The target was an aldehyde dehydrogenase from Actinomycetes, possibly a single domain of it.

Target sequence: MLMADHIVETTVPVTGVETEQDVVKCLQSLYDEFARLGLGQATFEITDEHTVLYIKHKDSIEPDLEAVDHALRAAGDYSIANT

Starting binder sequence: HRIRFYFAIGPPPKPGVDKKKLARLKKKAKKAAKKASVKDVEEVFDAMFEYMDEPDAKAEAVAALVKHFGLSEDEAEFLADNSGEWPIKNNVPN

This is the structural model for those sequences.
Amino acid sequence: MLMADHIVETTVPVTGVETEQDVVKCLQSLYDEFARLGLGQATFEITDEHTVLYIKHKDSIEPDLEAVDHALRAAGDYSIANT
Amino acid sequence: HRIRFYFAIGPPPKPGVDKKKLARLKKKAKKAAKKASVKDVEEVFDAMFEYMDEPDAKAEAVAALVKHFGLSEDEAEFLADNSGEWPIKNNVPN
Repeated sequence: MLMADHIVETTVPVTGVETEQDVVKCLQSLYDEFARLGLGQATFEITDEHTVLYIKHKDSIEPDLEAVDHALRAAGDYSIANT
Repeated sequence: HRIRFYFAIGPPPKPGVDKKKLARLKKKAKKAAKKASVKDVEEVFDAMFEYMDEPDAKAEAVAALVKHFGLSEDEAEFLADNSGEWPIKNNVPN
């Protein structure tokens, strides 16, 4: 019933996000998209070699990755990694 | 090295909210999250996300904020209902 929705995590590799300042810029831009879409949580994980964006959302919702990519590009020289 | 930045979207702050209190409590929560484990921070944010979708989950969100961020119940209730956007940095040993 109300417990049918499940929180899942979508993993999104990103390019250009290397510092705390980069993350802050990206999060500020992503806020409008996540608030508009009703998505719950974003987490950036920065390692020495990679940065990954994790999006936590209900499994009934598919994250609009084109909107995410657009928001990253609007924040600066950032984007979803092309693979 | 691993660094995680948490970004939560909670209910928008109510009109007329004490913005000074909200900013102070967000700063307090960010400080607590910096010292907390990744698991504890994720438990808090998962509970807050569940409350945003399920009104009956408020008590669990408040309890997580008290338990892991060391807030009083009144402070936790205030944040849970007015959080909006707040990025939180957590250094992750791995």

All structures and effects on binding were computed from predicted interfaces rather than measured.

## Variant 1

F7M+I9P+K30R+A57L altered the binder's first strand, first helix and two loops. The starting design served as the template (the best design so far) and had no reliable placement on the target, so the old residues had no assignable contacts. Under these changes, predicted binding was essentially unaffected. The variant also lacked a reliable placement and was set aside.

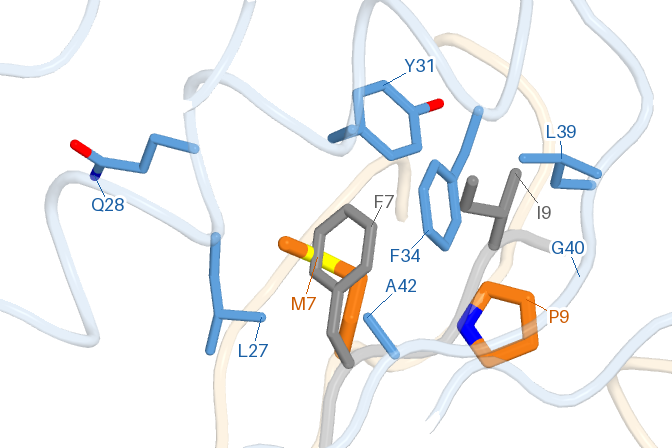
Binder changes F7M and I9P (old side chains gray, new orange) with target L27, Y31, F34 and A42 (blue). In every panel, a dashed line is a polar contact in that particular model; the text follows the consensus of the predictions, so the two can differ.

## Variant 2

R4I+F7H+F45M+E85Y changed the first strand, the second helix and a loop, again at residues without known partners. For predicted binding, the combination was inconsequential. No credible complex emerged to explain the result, and the template was retained.

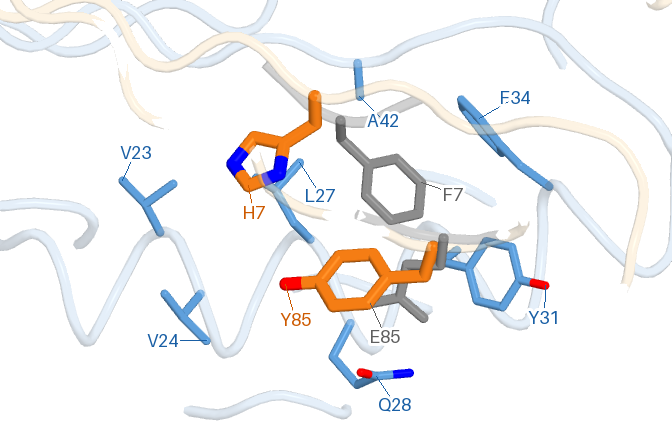
Binder changes F7H and E85Y with target L27, Q28, Y31 and F34.

## Variant 3

P87V replaced a proline with no assignable contacts in the binder's second strand. When the binder took on this change, its predicted engagement with the target was enhanced. A well-defined complex appeared, with V87 against L27 of a target helix. Valine suits a strand, restores the backbone NH that proline lacks and complements leucine, any of which may have helped. This variant became the template.

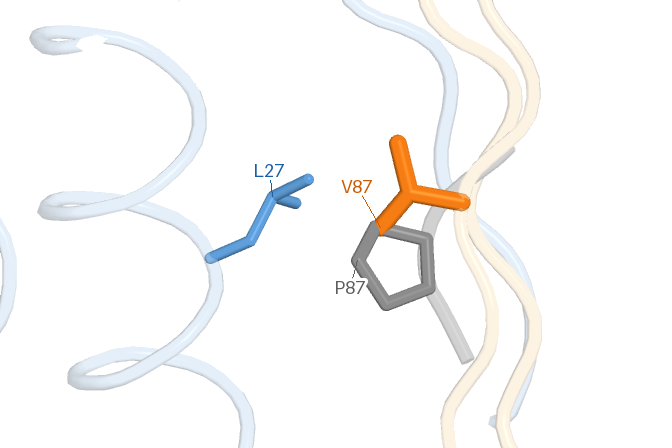
Binder change P87V with target L27.

## Variant 4

F5S removed a first-strand ring that lay against target E20, V23 and I46, while its backbone hydrogen-bonded to target F44. The result was likely a poorer binder than the template and was discarded. The complex was no longer well defined. Serine can make the same backbone bond, so the probable cause was lost cover over nonpolar V23 and I46.

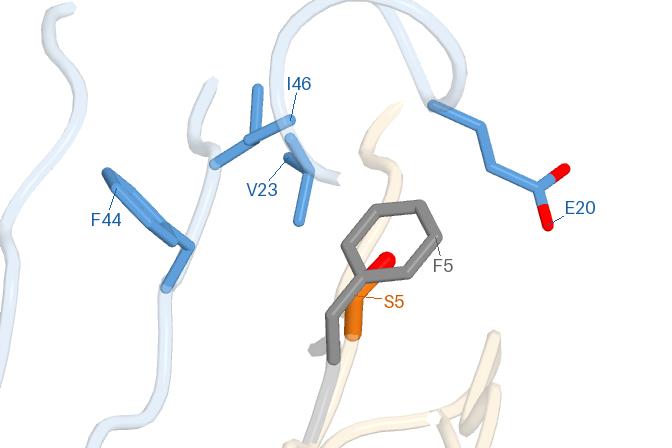
Binder change F5S with target E20, V23, F44 and I46.

## Variant 5

R4G removed the neighboring arginine, which rested on target E45 and formed a salt bridge with it. Once the binder acquired this change, the modelled complex was less stable, and the template was kept. No dependable binding position remained. Glycine presumably both forfeited the charge pair and loosened the strand.

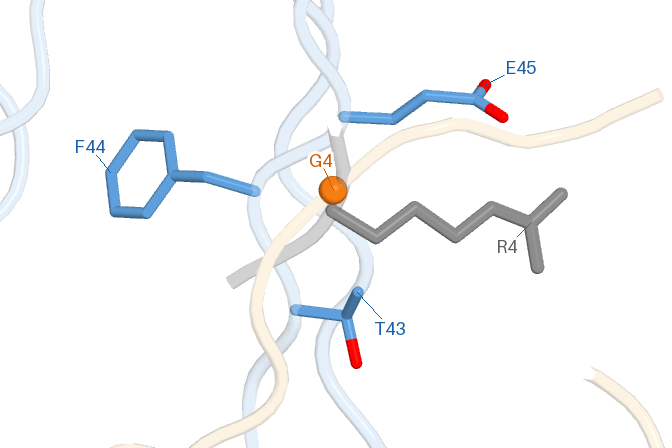
Binder change R4G, laid onto the earlier design's pose, with target T43, F44 and E45.

## Variant 6

D53Y replaced a second-helix aspartate that touched target K58. Under D53Y, computed binding was about the same. Tyrosine also lay against K58, suggesting that this contact did not require a negative charge. The change was not carried forward.

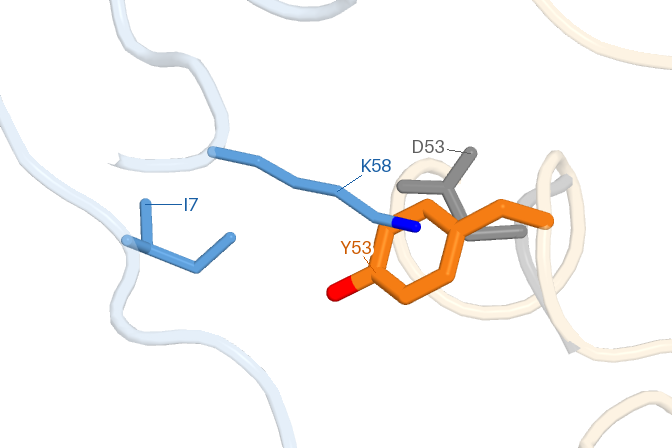
Binder change D53Y, with the old binder laid onto the new pose, beside target I7 and K58.

## Variant 7

R2K exchanged a first-strand arginine that contacted target E45 and T47 and formed a salt bridge with E45. For predicted binding, the exchange made little difference. Lysine kept both contacts without the salt bridge, so a nearby positive charge may have sufficed. The template retained R2.

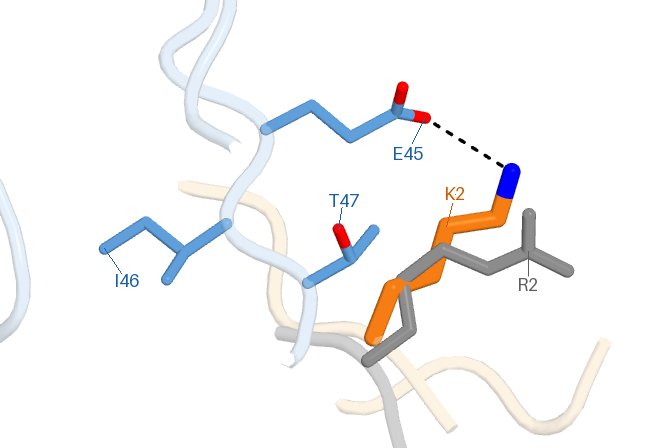
Binder change R2K with target E45, I46 and T47.

## Variant 8

H1K+Y6F+F49E+W86N altered four binder residues. Terminal H1 grazed target I46, T47 and D48, first-strand Y6 rested on T43, and second-helix F49 met I7, G40, K56 and H57. Second-strand W86 had no consistent partner. With these changes, predicted engagement was impaired, and they were dropped. The binder could no longer be placed reliably. Swapping the F49 ring for a charge was a plausible cause, although losing W86 might also have disturbed the binder's fold.

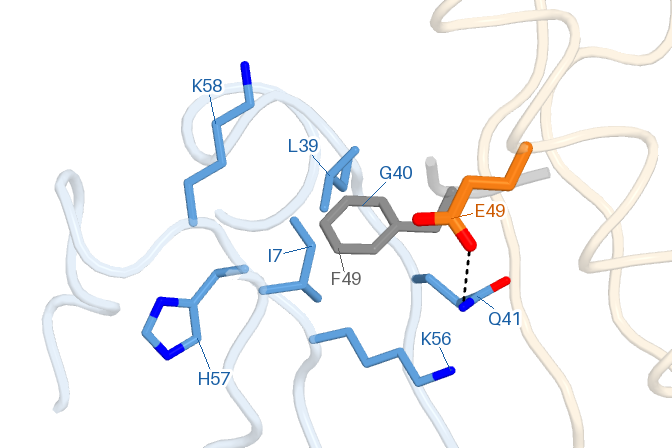
Binder change F49E with target I7, G40, K56 and H57.

## Variant 9

D46N neutralized a second-helix aspartate that formed a salt bridge with target K56. This gave what was likely a better binder than the template, and replaced it. N46 hydrogen-bonded to K56 instead, while binder F49 lost contact with target H57, and binder D53 with target K58. These contacts did not explain the gain.

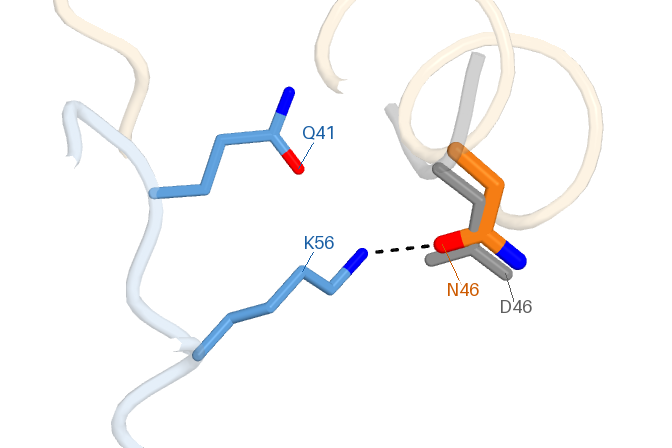
Binder change D46N with target Q41 and K56.

## Variant 10

F7Y+N46D+K89N involved both binder strands and the second helix. F7 lay against target L27 and F34 and shared a backbone hydrogen bond with A42. N46 bonded to target K56, and K89 brushed E20. With these changes acquired, the predicted complex was far less stable, and the template stood. No clear placement survived. D46 had previously supported a defined complex, so its return was probably not the whole cause. A tyrosine hydroxyl may have fitted poorly beside nonpolar L27 and F34.

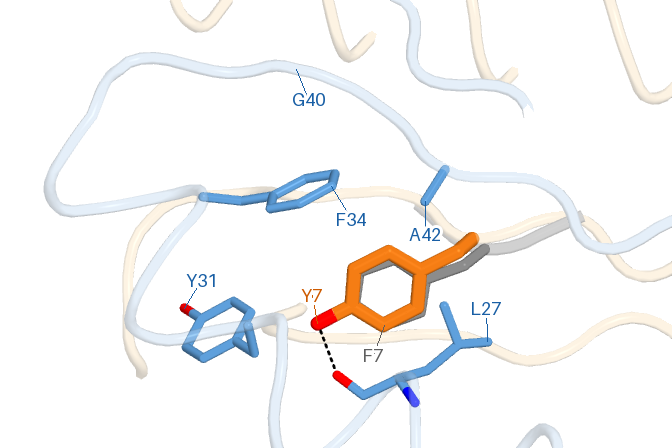
Binder change F7Y with target L27, Y31, F34 and A42.

## Variant 11

F5Y+F7M+I9P+E85F changed two first-strand rings and two loop residues. Binder F5 covered target E20, V23 and I46, and F7 covered L27 and F34. I9 touched target Y31 and G40, with a backbone bond to G40, and E85 touched Y31. Under these changes, predicted binding was better, and all four entered the template.

Y5 kept the contacts of F5. M7 retained those of F7, added packing on target Y31 and A42, and hydrogen-bonded to Q41 through backbone. P9 shifted to target Q41, while F85 spread over V24, L27, Q28 and Y31. Binder G10 gained a backbone bond to target Y31, and binder F45 lost its hold on Q41. Fuller nonpolar cover of the target helix probably helped, but no change was isolated. F7M and I9P had brought no gain in variant 1, before V87 was present.

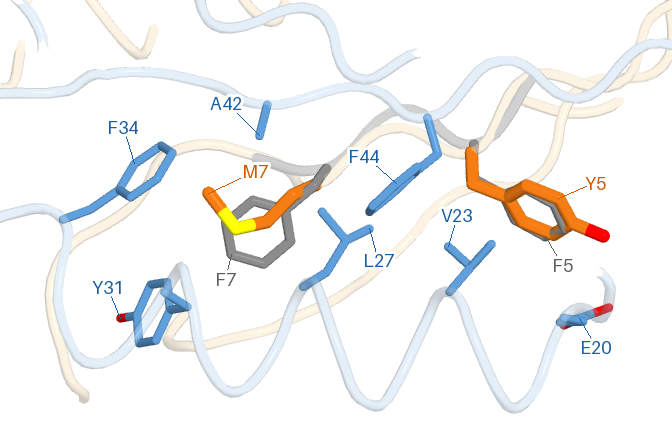
Binder changes F7M and F5Y with target E20, V23, L27, Y31, F34, A42 and F44.

## Variant 12

Y5Q+F49L+F85L removed three binder rings. Y5 covered target E20, V23 and I46; F49 met I7, G40 and K56 through K58; and F85 covered V24, L27, Q28 and Y31. For predicted binding, this set was very harmful and was not kept. The complex became indeterminate. The replacements probably could not match the broad aromatic surfaces, though their separate effects were unresolved.

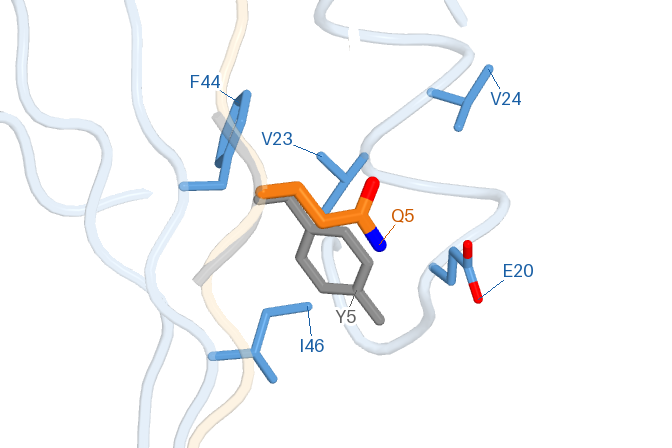
Binder change Y5Q with target E20, V23, V24, F44 and I46.

## Variant 13

R4W+D53I+F85Y+K89R altered binder F85, on the target helix, and three salt-bridging residues: R4, D53 and K89, paired with target E45, K58 and E20, respectively. When the binder took these on, its predicted engagement was severely impaired, leaving the template unchanged. No trustworthy contacts remained. Losing the R4 charge pair was a candidate cause, consistent with R4G, but the other changes could have contributed.

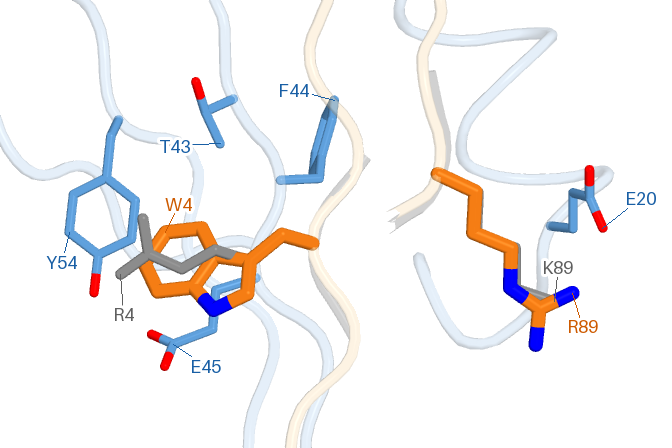
Binder changes R4W and K89R with target E20, T43, E45 and Y54.

## Variant 14

Y5T+P11E+F49M replaced binder Y5 and F49, whose partners were as in variant 12, and loop residue P11, which made a backbone hydrogen bond to target Y31. The product was likely a far poorer binder than the template and was set aside. Its position on the target was uncertain. Like serine and glutamine, threonine may have left V23 and I46 poorly covered, although the second ring and a loop-stiffening proline were lost too.

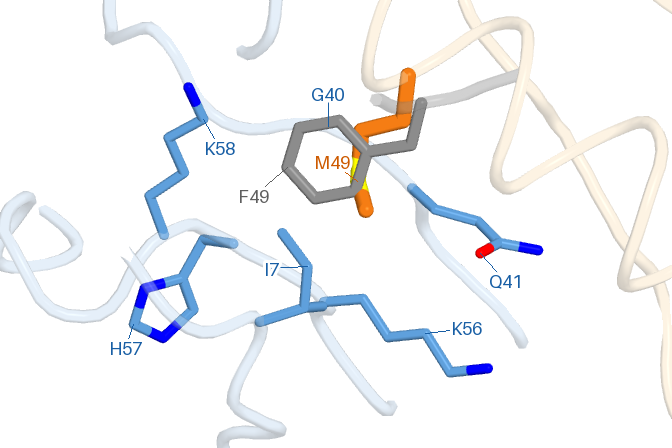
Binder change F49M with target I7, G40, K56, H57 and K58.

## Variant 15

R2K+I3V+F45M changed the first strand and second helix. Binder R2 formed a salt bridge with target E45, I3 paired through its backbone with I46, and F45 only grazed Q41. With these changes acquired, the modelled complex was far more stable, and this variant became the template.

K2 touched target E45 and T47 without a salt bridge, while V3 and M45 kept their predecessors' contacts. Binder M7 reached target L30 but lost its bond to Q41, P9 moved from Q41 to Y31, and N46 switched from K56 to Q41. R2K alone had been neutral on an earlier template, so I3V or F45M may have reseated the binder, but the contacts did not settle this.

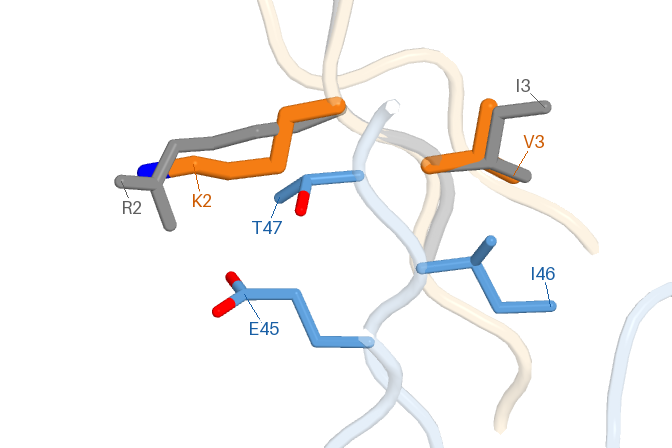
Binder changes R2K and I3V with target E45, I46 and T47.

## Variant 16

K2Q neutralized the binder lysine lying against target E45 and T47. Under K2Q, predicted binding was worse, and K2 was retained. Glutamine kept both contacts and added a hydrogen bond to E45, while binder P9 lost target Y31. Since arginine and lysine had performed alike, positive charge near E45 probably mattered more than that bond.

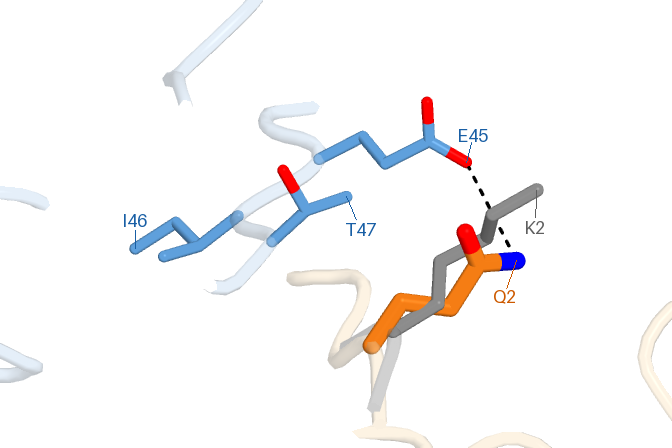
Binder change K2Q with target E45, I46 and T47.

## Final design and target preferences

Variant 15 was the best overall, with a confidently modelled interface and far better predicted binding than the start. It carried R2K+I3V+F5Y+F7M+I9P+F45M+D46N+E85F+P87V.

Final binder sequence: HKVRYYMAPGPPPKPGVDKKKLARLKKKAKKAAKKASVKDVEEVMNAMFEYMDEPDAKAEAVAALVKHFGLSEDEAEFLADNSGFWVIKNNVPN

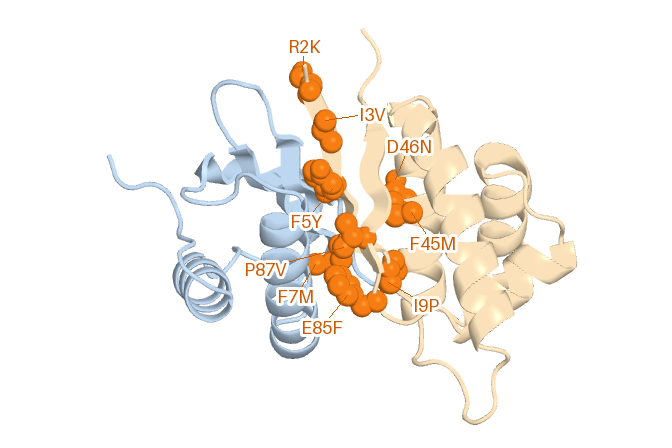
The final complex, with the target pale blue, the binder pale orange and side chains differing from the start as orange spheres.

The predictions favored a binder strand paired along the target's strand, with the backbones of V3, Y5 and M7 bonded to target I46, F44 and A42. Positive side chains at binder positions 2 and 4 suited target E45, and an aromatic ring at position 5 suited V23 and I46.

They also favored nonpolar cover of the target helix from V24 to F34, supplied by flexible M7, P9, aromatic F85 and strand-compatible V87. On the binder's second helix, neutral N46 was preferred to aspartate. N46 and F49 finally met target Q41, while binder E42 paired with K56.

The predictions argued against serine at binder position 5, glycine at 4, loss of charge at 2 and proline at 87. Replacing F49 or F85, or placing tyrosine at 7, also appeared risky, although that evidence came only from combined changes.